The site on this HTH domain-containing protein from Lactobacillaceae posed a mixed chemical problem. Its helices and loops set leucines and a tyrosine among acidic and basic side chains, so an antibody Fv had to cover hydrophobic surface while accommodating nearby charges. All structures were modelled, and every effect on binding reported here was computed rather than measured.

Target sequence: MKNRSTQEKVLLELLTNLDTWVSGDYLARKFQVSRETIWKAINNLKNKRDYPIASRKKRGYMLHTAPY

Starting Fv: VH: QVQLVQSGAEVKKPGSSVKVSCKASGGTFRVYLDGWVRQAPGQGLEWVGSVIPVIDITNYARKFQGRVTITADKSSNIAYMELTSLRFEDTAVYYCARMKIANKGNGGDGYYFGLDVWGQGTTVTVSS VL: QSALTQPPSASGSPGQSVTISCTGTYNDVVDLDYISWYQQHAGKVPKLMIFEVSKRPSGVPDRFSGSKSGNTASLTVSGLQAEDEADYYCSSFNFMLLLPVFGGGTKLTVL

The two are predicted to dock like this:
């Protein structure tokens, strides 16, 4: 039985690495999904749930502390 | 050990507002959720809403949307829940509780998803 | 709208085992990997007994155990004692909502 969605796994990984860049390749390999699946998961977290996630082409993704 | 101490009991009239505080002391985790749970007399536990202070993310149960505001002051370690337009059915004990969301460096690399610390509760009575 | 469903009551005699179920109505809303169980004696604050399906916080006796199968999580209380008489709530955390969902509670009576 499936226990966790990729989106939940990605969120937990970013929370564990708060304020640290996590590469899309690393996430895709760790969760055994495509980079597109990681990108879609990140976009849902960013755009639909307003998680403060930064994206940079060569760095990947970072959940960061709220400004101020 | 983290301890949560809440503000005292409140008696309010219908249509007014209440703001309950929850002060944390101690604490060892950076990433946590402060949750607000209420229990009307003789009833079960019911979520009101939550905040993850370090990333400033809040969410509210649908039935409270538009009437509740949950905030956290990171500098003082105090979280607040404000409920407006009070009704008789808002009479309840309101608890704050804390949940660890992520824990690095333990022997199991586990995630902790349980409210392991509870405040003593704040009784809010809405009566005319 | 989805909920965790618990039986409203359960009972057993001292020394027996009792299992309380917690069934998710919609798997895509409730994540059973994050199931926790709370004990609440009358007039007291809730106490975390089980988190992450089967893990016990320090100080919770090992006669309290948790498991899951399919869309149902279970709390088993073995060696039932009089002080186990309390209300028991399951809860799950939904990361998309950043909210736990509580079951309706089960009143455990020790006969």
């Amino acid at each position: 039985m499936k226990n966790r969605s990729t989106q939940e796994k990605v969120l937990l990984e970013l929370l564990t690495n708060l304020d640290t860049w996590v590469s899309g390749d690393y996430l895709a390999r760790k969760f055994q999904v495509s980079r597109e699946t990681i990108w879609k998961a990140i976009n849902n977290l960013k755009n639909k749930r307003d998680y403060p996630i930064a994206s940079r082409k060569k760095r990947g993704y970072m959940l960061h502390t709220a400004p101020y | 050990q983290v301890q949560l101490v809440q503000s005292g009991a409140e008696v309010k009239k219908p249509g007014s507002s209440v703001k309950v505080s929850c002060k944390a002391s101690g604490g060892t985790f950076r990433v946590y959720l402060d949750g607000w749970v209420r229990q009307a007399p003789g009833q079960g536990l019911e979520w009101v809403g939550s905040v993850i202070p370090v990333i400033d993310i809040t969410n509210y149960a649908r039935k409270f949307q538009g009437r509740v505001t949950i905030t956290a002051d990171k500098s003082s370690n105090i979280a607040y829940m404000e409920l407006t337009s009070l009704r008789f059915e808002d009479t309840a004990v309101y608890y704050c509780a804390r949940m660890k969301i992520a824990n690095k460096g333990n022997g199991g690399d586990g995630y902790y998803f349980g409210l392991d610390v509870w405040g003593q509760g704040t009784t809010v009575t809405v009566s005319s | 709208q989805s909920a965790l469903t618990q039986p409203p009551s359960a009972s057993g005699s001292p020394g027996q085992s009792v299992t309380i179920s917690c069934t998710g109505t919609y798997n895509d809303v409730v994540d059973l990997d994050y199931i926790s169980w709370y004990q609440q004696h009358a007039g007291k604050v809730p106490k975390l007994m089980i988190f992450e399906v089967s893990k016990r916080p320090s100080g919770v006796p090992d006669r309290f155990s948790g498991s899951k199968s399919g869309n149902t999580a279970s709390l088993t209380v073995s060696g039932l004692q009089a002080e186990d008489e309390a209300d028991y709530y399951c809860s799950s955390f939904n990361f998309m909502l950043l909210l736990p969902v509580f079951g309706g509670g089960t009143k455990l009576t020790v006969l």

Numbering runs sequentially along each chain, and binder residues are marked heavy or light. Each variant was built on and compared with the current lead, initially the starting design, and replaced it only by ranking better.

## Round 1

Light Y34F removed the hydroxyl from a CDR-L1 tyrosine that packed against and hydrogen-bonded to target Arg4. The ranking was essentially unchanged. The phenylalanine lay against target Glu8 instead, and heavy Val54 lost its backbone hydrogen bond to target Ala66. The Arg4 bond appeared dispensable.

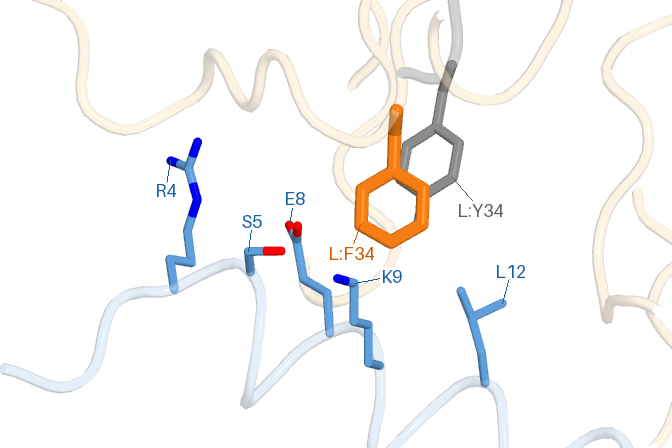
Light Y34F near target Arg4 and Glu8, with the old side chain gray, the new one orange and target residues blue. These views use one predicted model apiece and draw its polar contacts as dashes; the description keeps to bonds found in a majority of the models.

## Round 2

Heavy F113W and light F95W enlarged two aromatics. Heavy Phe113 (CDR-H3) touched target Leu12, while light Phe95 (CDR-L3) covered target Leu11 and Leu12 and hydrogen-bonded through its backbone to target Tyr51. The variant ranked worse and could not be placed reliably. Either indole may have crowded the leucines.

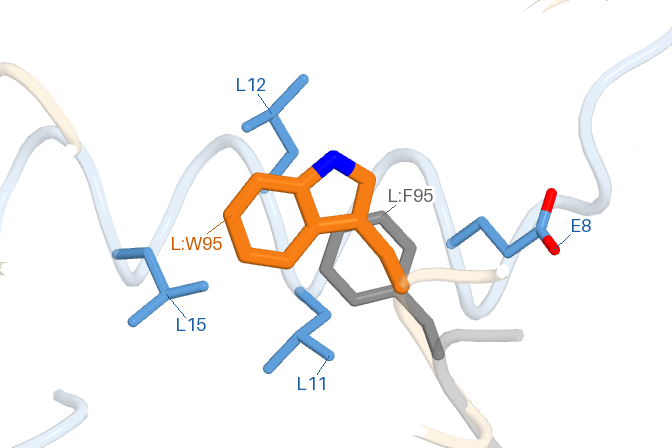
Light F95W beside target Leu11, Leu12 and Leu15.

## Round 3

Heavy V31Y replaced a CDR-H1 contact with target Leu15. Light M96W replaced a CDR-L3 methionine that lay against target Gln7 and Arg49, with a backbone hydrogen bond to the latter. The modelled interface deteriorated, and the binding geometry became uncertain. One or both rings were perhaps too bulky.

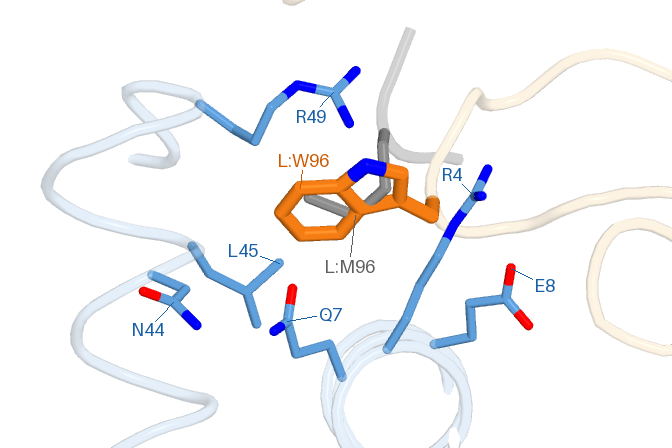
Light M96W near target Gln7, Leu45 and Arg49.

## Round 4

Light F95Y added a hydroxyl to the ring covering target Leu11 and Leu12. This design ranked worse, with no dependable pose. Since the mutation stood alone, it suggested that this hydrophobic patch had little room for a polar group.

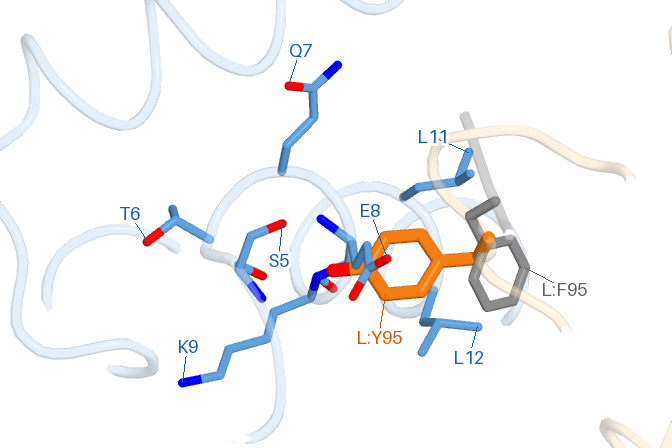
Light F95Y with target Glu8, Leu11 and Leu12.

## Round 5

Light D31N/F95R neutralized a CDR-L1 aspartate close to the like-charged target Glu8 and put arginine in place of the same leucine-covering ring. The pair ranked worse, and no convincing complex emerged. Placing a charge against leucines plausibly outweighed any relief of repulsion.

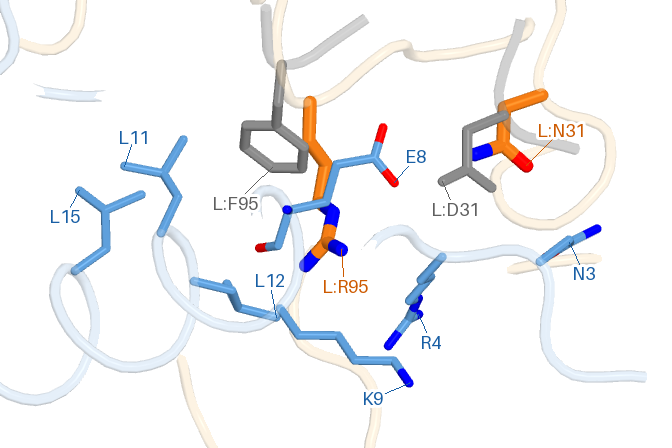
Light D31N/F95R near target Glu8, Leu11 and Leu12.

## Round 6

Heavy Y111D removed a CDR-H3 ring resting on target Leu12, and light M96Q altered the contact with target Gln7 and Arg49. The modelled interface deteriorated. The Fv shifted, leaving the aspartate without a lasting partner and the glutamine grazing target Arg4. Heavy Lys104 gained a salt bridge to target Glu13 but also approached target Lys30. Lost nonpolar packing was a possible cause.

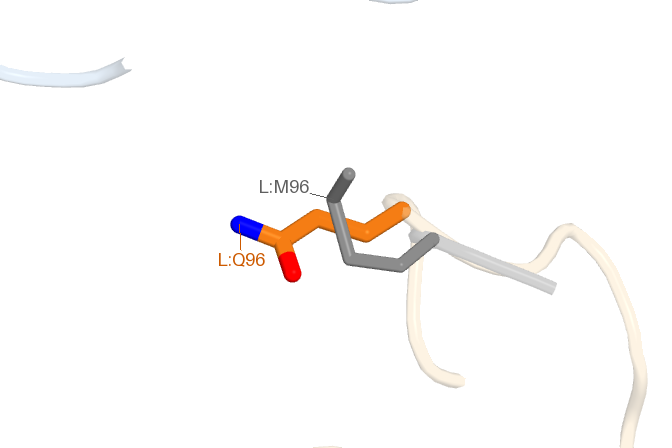
The light M96Q mutation in close-up.

## Round 7

Heavy I57F enlarged a CDR-H2 residue touching target Tyr51, while light Y34L removed the ring bound to target Arg4. The ranking held roughly steady. The phenylalanine spread across target Arg49, Asp50 and Tyr51, and the leucine only brushed target Glu8. The mutations were either both neutral or offsetting.

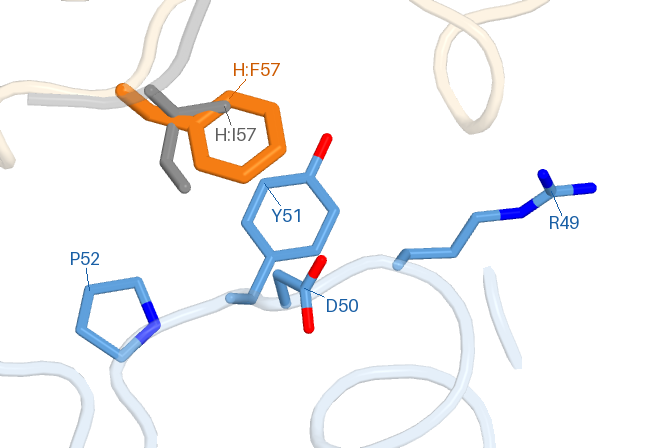
Heavy I57F beside target Arg49, Asp50 and Tyr51.

## Round 8

Heavy A102V/G110S/Y111S reworked CDR-H3. Ala102 had grazed target Leu15 and Thr16, Gly110 had no regular partner, and Tyr111 rested on target Leu12. The variant ranked level with the current lead. Heavy Ser111 still packed against Leu12, suggesting that the ring was unnecessary, while heavy Val102 and Ser110 made little or no contact.

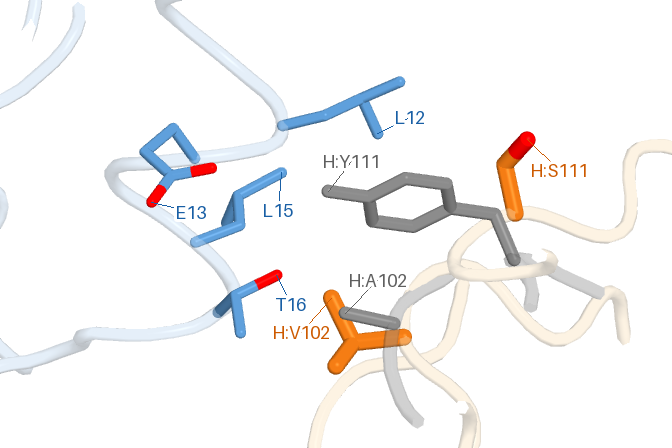
Heavy A102V/Y111S near target Leu12, Leu15 and Thr16.

## Round 9

Heavy I55V/A102V and light Y34N were combined. Heavy Ile55 (CDR-H2) sat against target Tyr51, Pro52 and Leu63, heavy Ala102 skimmed target Leu15 and Thr16, and light Tyr34 bound target Arg4. The modelled interface improved, making this the current lead.

Heavy Val55 kept the isoleucine's partners, heavy Val102 brushed Thr16, and light Asn34 made no stable contact. Elsewhere, heavy Tyr112 gained a hydrogen bond to target Glu8, heavy Ile57 reached target Asp50 and heavy Asn103 reached Thr16, although heavy Phe113 left target Leu12. Smaller side chains may have let the loops settle differently, but no single mutation could be credited.

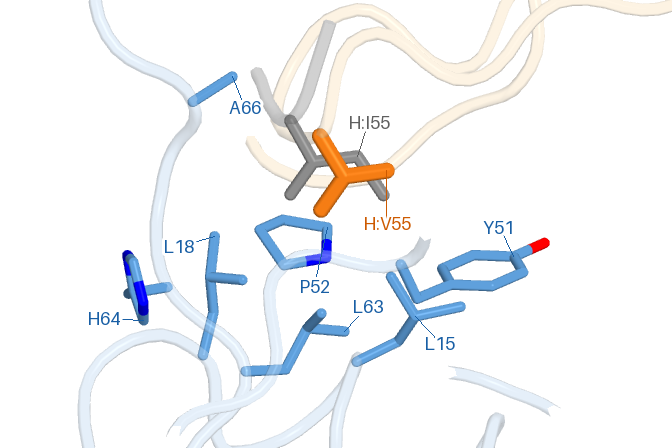
Heavy I55V against target Tyr51, Pro52 and Leu63.

## Round 10

Heavy V54R changed a CDR-H2 valine that touched target Leu18 and shared a backbone hydrogen bond with target Ala66. Light F95A/M96N shortened the pair that now covered target Gln7, Glu8, Leu11, Leu12 and Leu45. The result ranked far worse. In a displaced pose, the arginine lay on target Leu15, the alanine had no steady partner, and the asparagine's backbone bonded to target Arg4. Heavy Val55 left target Pro52 and Leu63. The Fv had probably lost its hydrophobic anchoring.

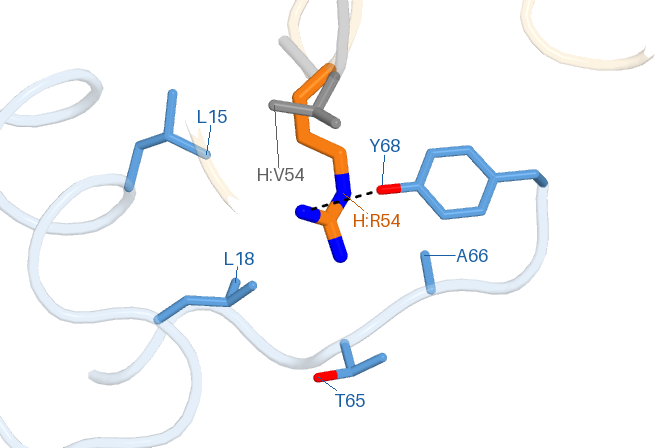
Heavy V54R near target Leu15, Leu18 and Ala66.

## Round 11

Heavy V55A/D109P trimmed the valine against target Tyr51, Pro52 and Leu63 and replaced a CDR-H3 aspartate skirting target Lys30 and Phe31. The modelled interface deteriorated sharply, and its arrangement was unresolved. Alanine may have underfilled the patch, or proline may have distorted the loop.

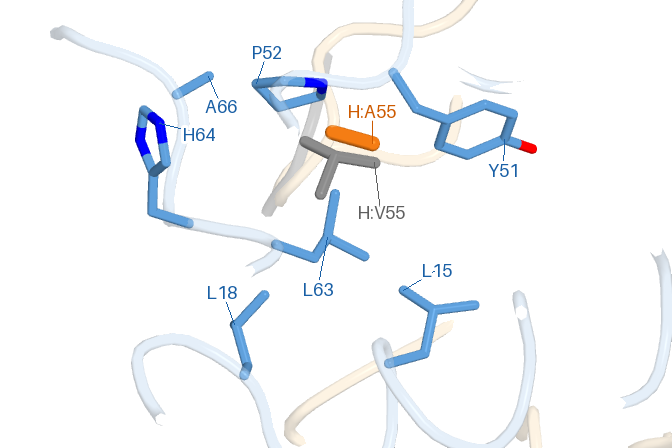
Heavy V55A with target Tyr51, Pro52 and Leu63.

## Round 12

Heavy I101D/D109L and light L97E changed three marginal contacts: heavy Ile101 (CDR-H3) with target Leu12, Leu15 and Thr16, heavy Asp109 with target Lys30 and Phe31, and light Leu97 (CDR-L3) with target Arg49. The design ranked far worse and lacked a trustworthy pose. A carboxylate beside the leucines was one plausible liability.

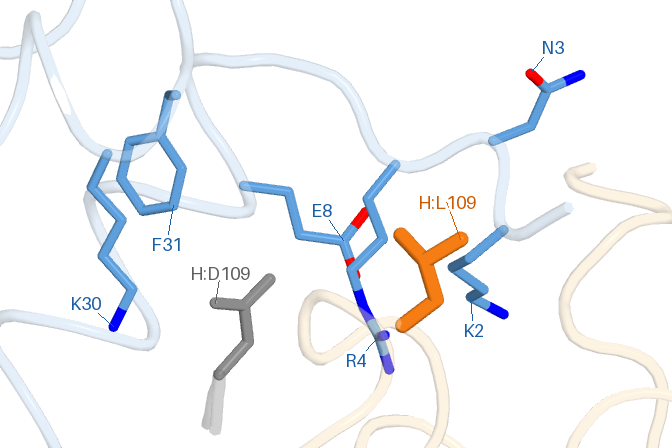
Heavy D109L near target Lys30 and Phe31.

## Round 13

Heavy G110S/Y111S revisited two CDR-H3 positions, both now only lightly touching target Arg4 and Leu12. The variant ranked better and became the current lead. Heavy Ser110 packed against target Leu12 and Thr16 and hydrogen-bonded to target Glu13 and Thr16, while heavy Ser111 stayed peripheral. Light Phe95 gained a backbone hydrogen bond to target Glu8.

A small hydroxyl-bearing residue seemed to suit this polar edge of the helix. The serines had brought no gain in round 8, so their benefit apparently depended on heavy I55V, light Y34N or both.

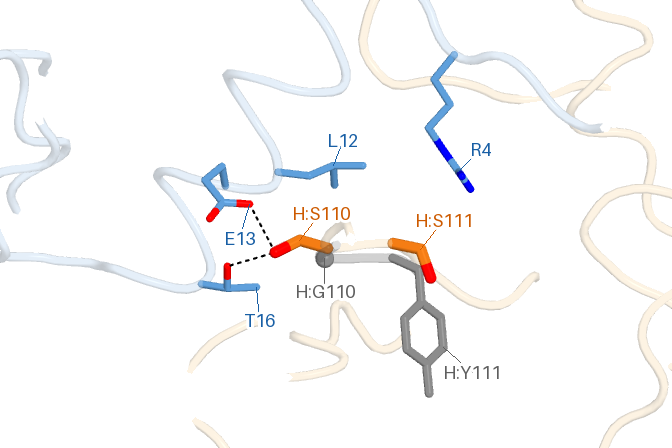
Heavy G110S/Y111S beside target Leu12, Glu13 and Thr16.

## Round 14

Heavy I52V/I101F and light L98V altered heavy Ile52 (CDR-H2) on target Tyr51, heavy Ile101 on target Leu15, and light Leu98 (CDR-L3) at the fringe of target Arg49. A large drop in rank followed, with no credible placement. All three positions stayed hydrophobic, so altered shape was the likelier problem.

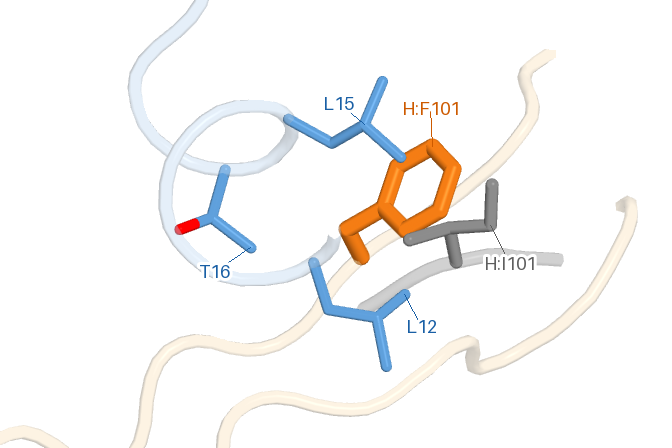
Heavy I101F near target Leu12, Leu15 and Thr16.

## Round 15

Light L97Q made a CDR-L3 residue polar at a position that by now had no persistent target contact. The modelled interface improved, and the mutation joined the current lead. The glutamine made no steady contact either, so direct interactions did not explain the gain.

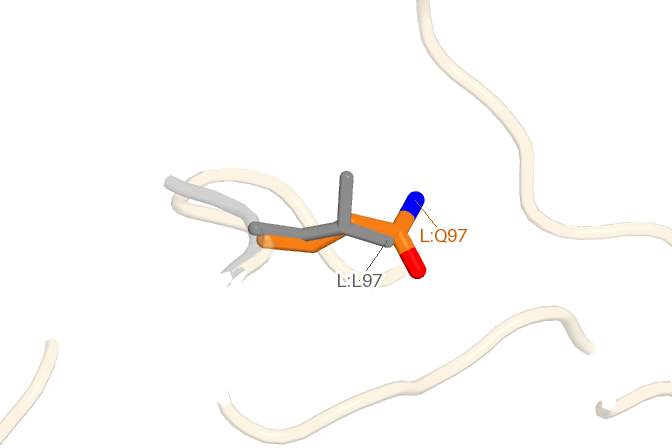
The light L97Q mutation in close-up.

## Round 16

Heavy G108W replaced a CDR-H3 glycine whose backbone bonded to target Lys30. Light F95H/M96Y replaced the pair spanning target Gln7, Glu8, Leu11, Leu12, Leu45 and Arg49. The combination ranked far worse, and its pose was indeterminate. Polar rings may have fitted the leucines poorly, or tryptophan may have strained the loop.

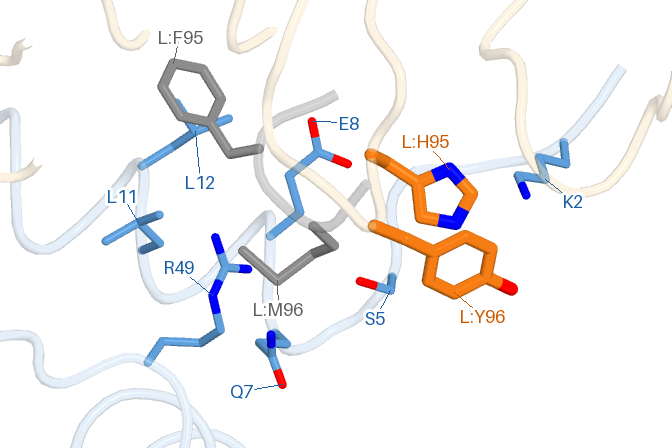
Light F95H/M96Y near target Glu8, Leu11, Leu12 and Arg49.

## Round 17

Light M96V shortened the methionine that reached target Gln7, Glu8, Leu11, Leu45 and Arg49. On its own, it made the modelled interface deteriorate markedly. The Fv moved, the valine merely grazed target Thr16, and light Asn94 lost target Glu8. Hydrophobicity alone seemed insufficient without methionine's length and flexibility.

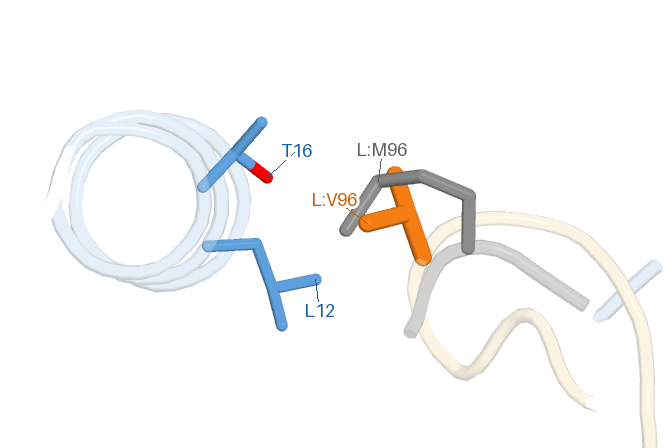
Light M96V with target Leu12 and Thr16.

## Round 18

Heavy I57Y/S111V and light F95D changed the isoleucine against target Asp50 and Tyr51, the serine near target Arg4 and Leu12, and the ring on target Glu8, Leu11 and Leu12. The variant ranked far worse, without a reliable complex. An aspartate facing Glu8 and the leucines was the likeliest cause, though it was not tested alone.

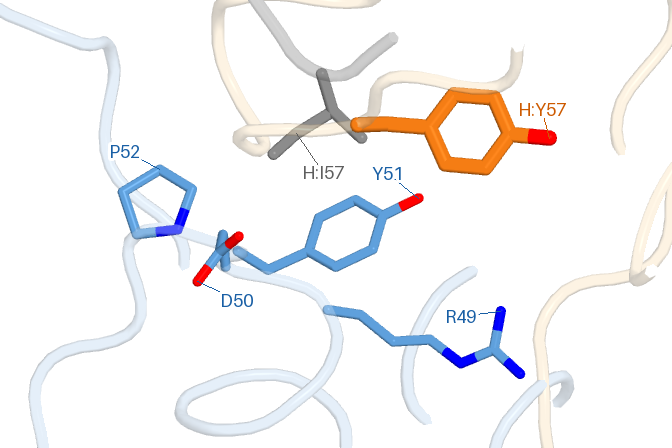
Heavy I57Y beside target Arg49, Asp50 and Tyr51.

## Final design and site preferences

The best design came from round 15 and carried heavy I55V/A102V/G110S/Y111S and light Y34N/L97Q. It ranked far better than the start, and its interface was predicted with confidence.

Final Fv: VH: QVQLVQSGAEVKKPGSSVKVSCKASGGTFRVYLDGWVRQAPGQGLEWVGSVIPVVDITNYARKFQGRVTITADKSSNIAYMELTSLRFEDTAVYYCARMKIVNKGNGGDSSYFGLDVWGQGTTVTVSS VL: QSALTQPPSASGSPGQSVTISCTGTYNDVVDLDNISWYQQHAGKVPKLMIFEVSKRPSGVPDRFSGSKSGNTASLTVSGLQAEDEADYYCSSFNFMQLLPVFGGGTKLTVL

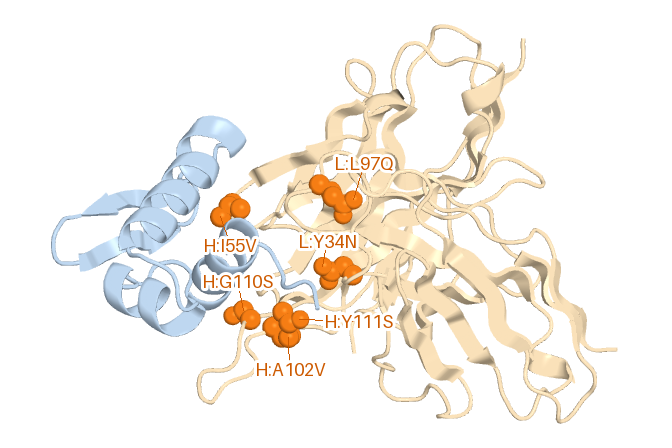
The final complex, with the target pale blue, the binder pale orange and side chains that differ from the start as orange spheres.

The predictions favored phenylalanine at light 95, over target Leu11 and Leu12, and methionine at light 96, reaching target Leu11, Leu45 and Arg49. Every variant that changed either ranked worse, although only F95Y and M96V were tested alone. Medium-sized aliphatic residues completed the hydrophobic cover: heavy Ile52, Val55 and Ile57 around target Tyr51, heavy Val31 on target Leu15, and heavy Val54 on target Leu18.

At the polar margins, the models favored hydrogen-bonding side chains, with heavy Ser110 engaging target Glu13 and Thr16 and heavy Tyr112 engaging target Glu8. Tyrosine was dispensable at light 34 and heavy 111, and glutamine was preferred to leucine at light 97. The predictions argued against placing charges or bulkier rings over the target's leucines, and against shortening the CDR-L3 side chains that covered them.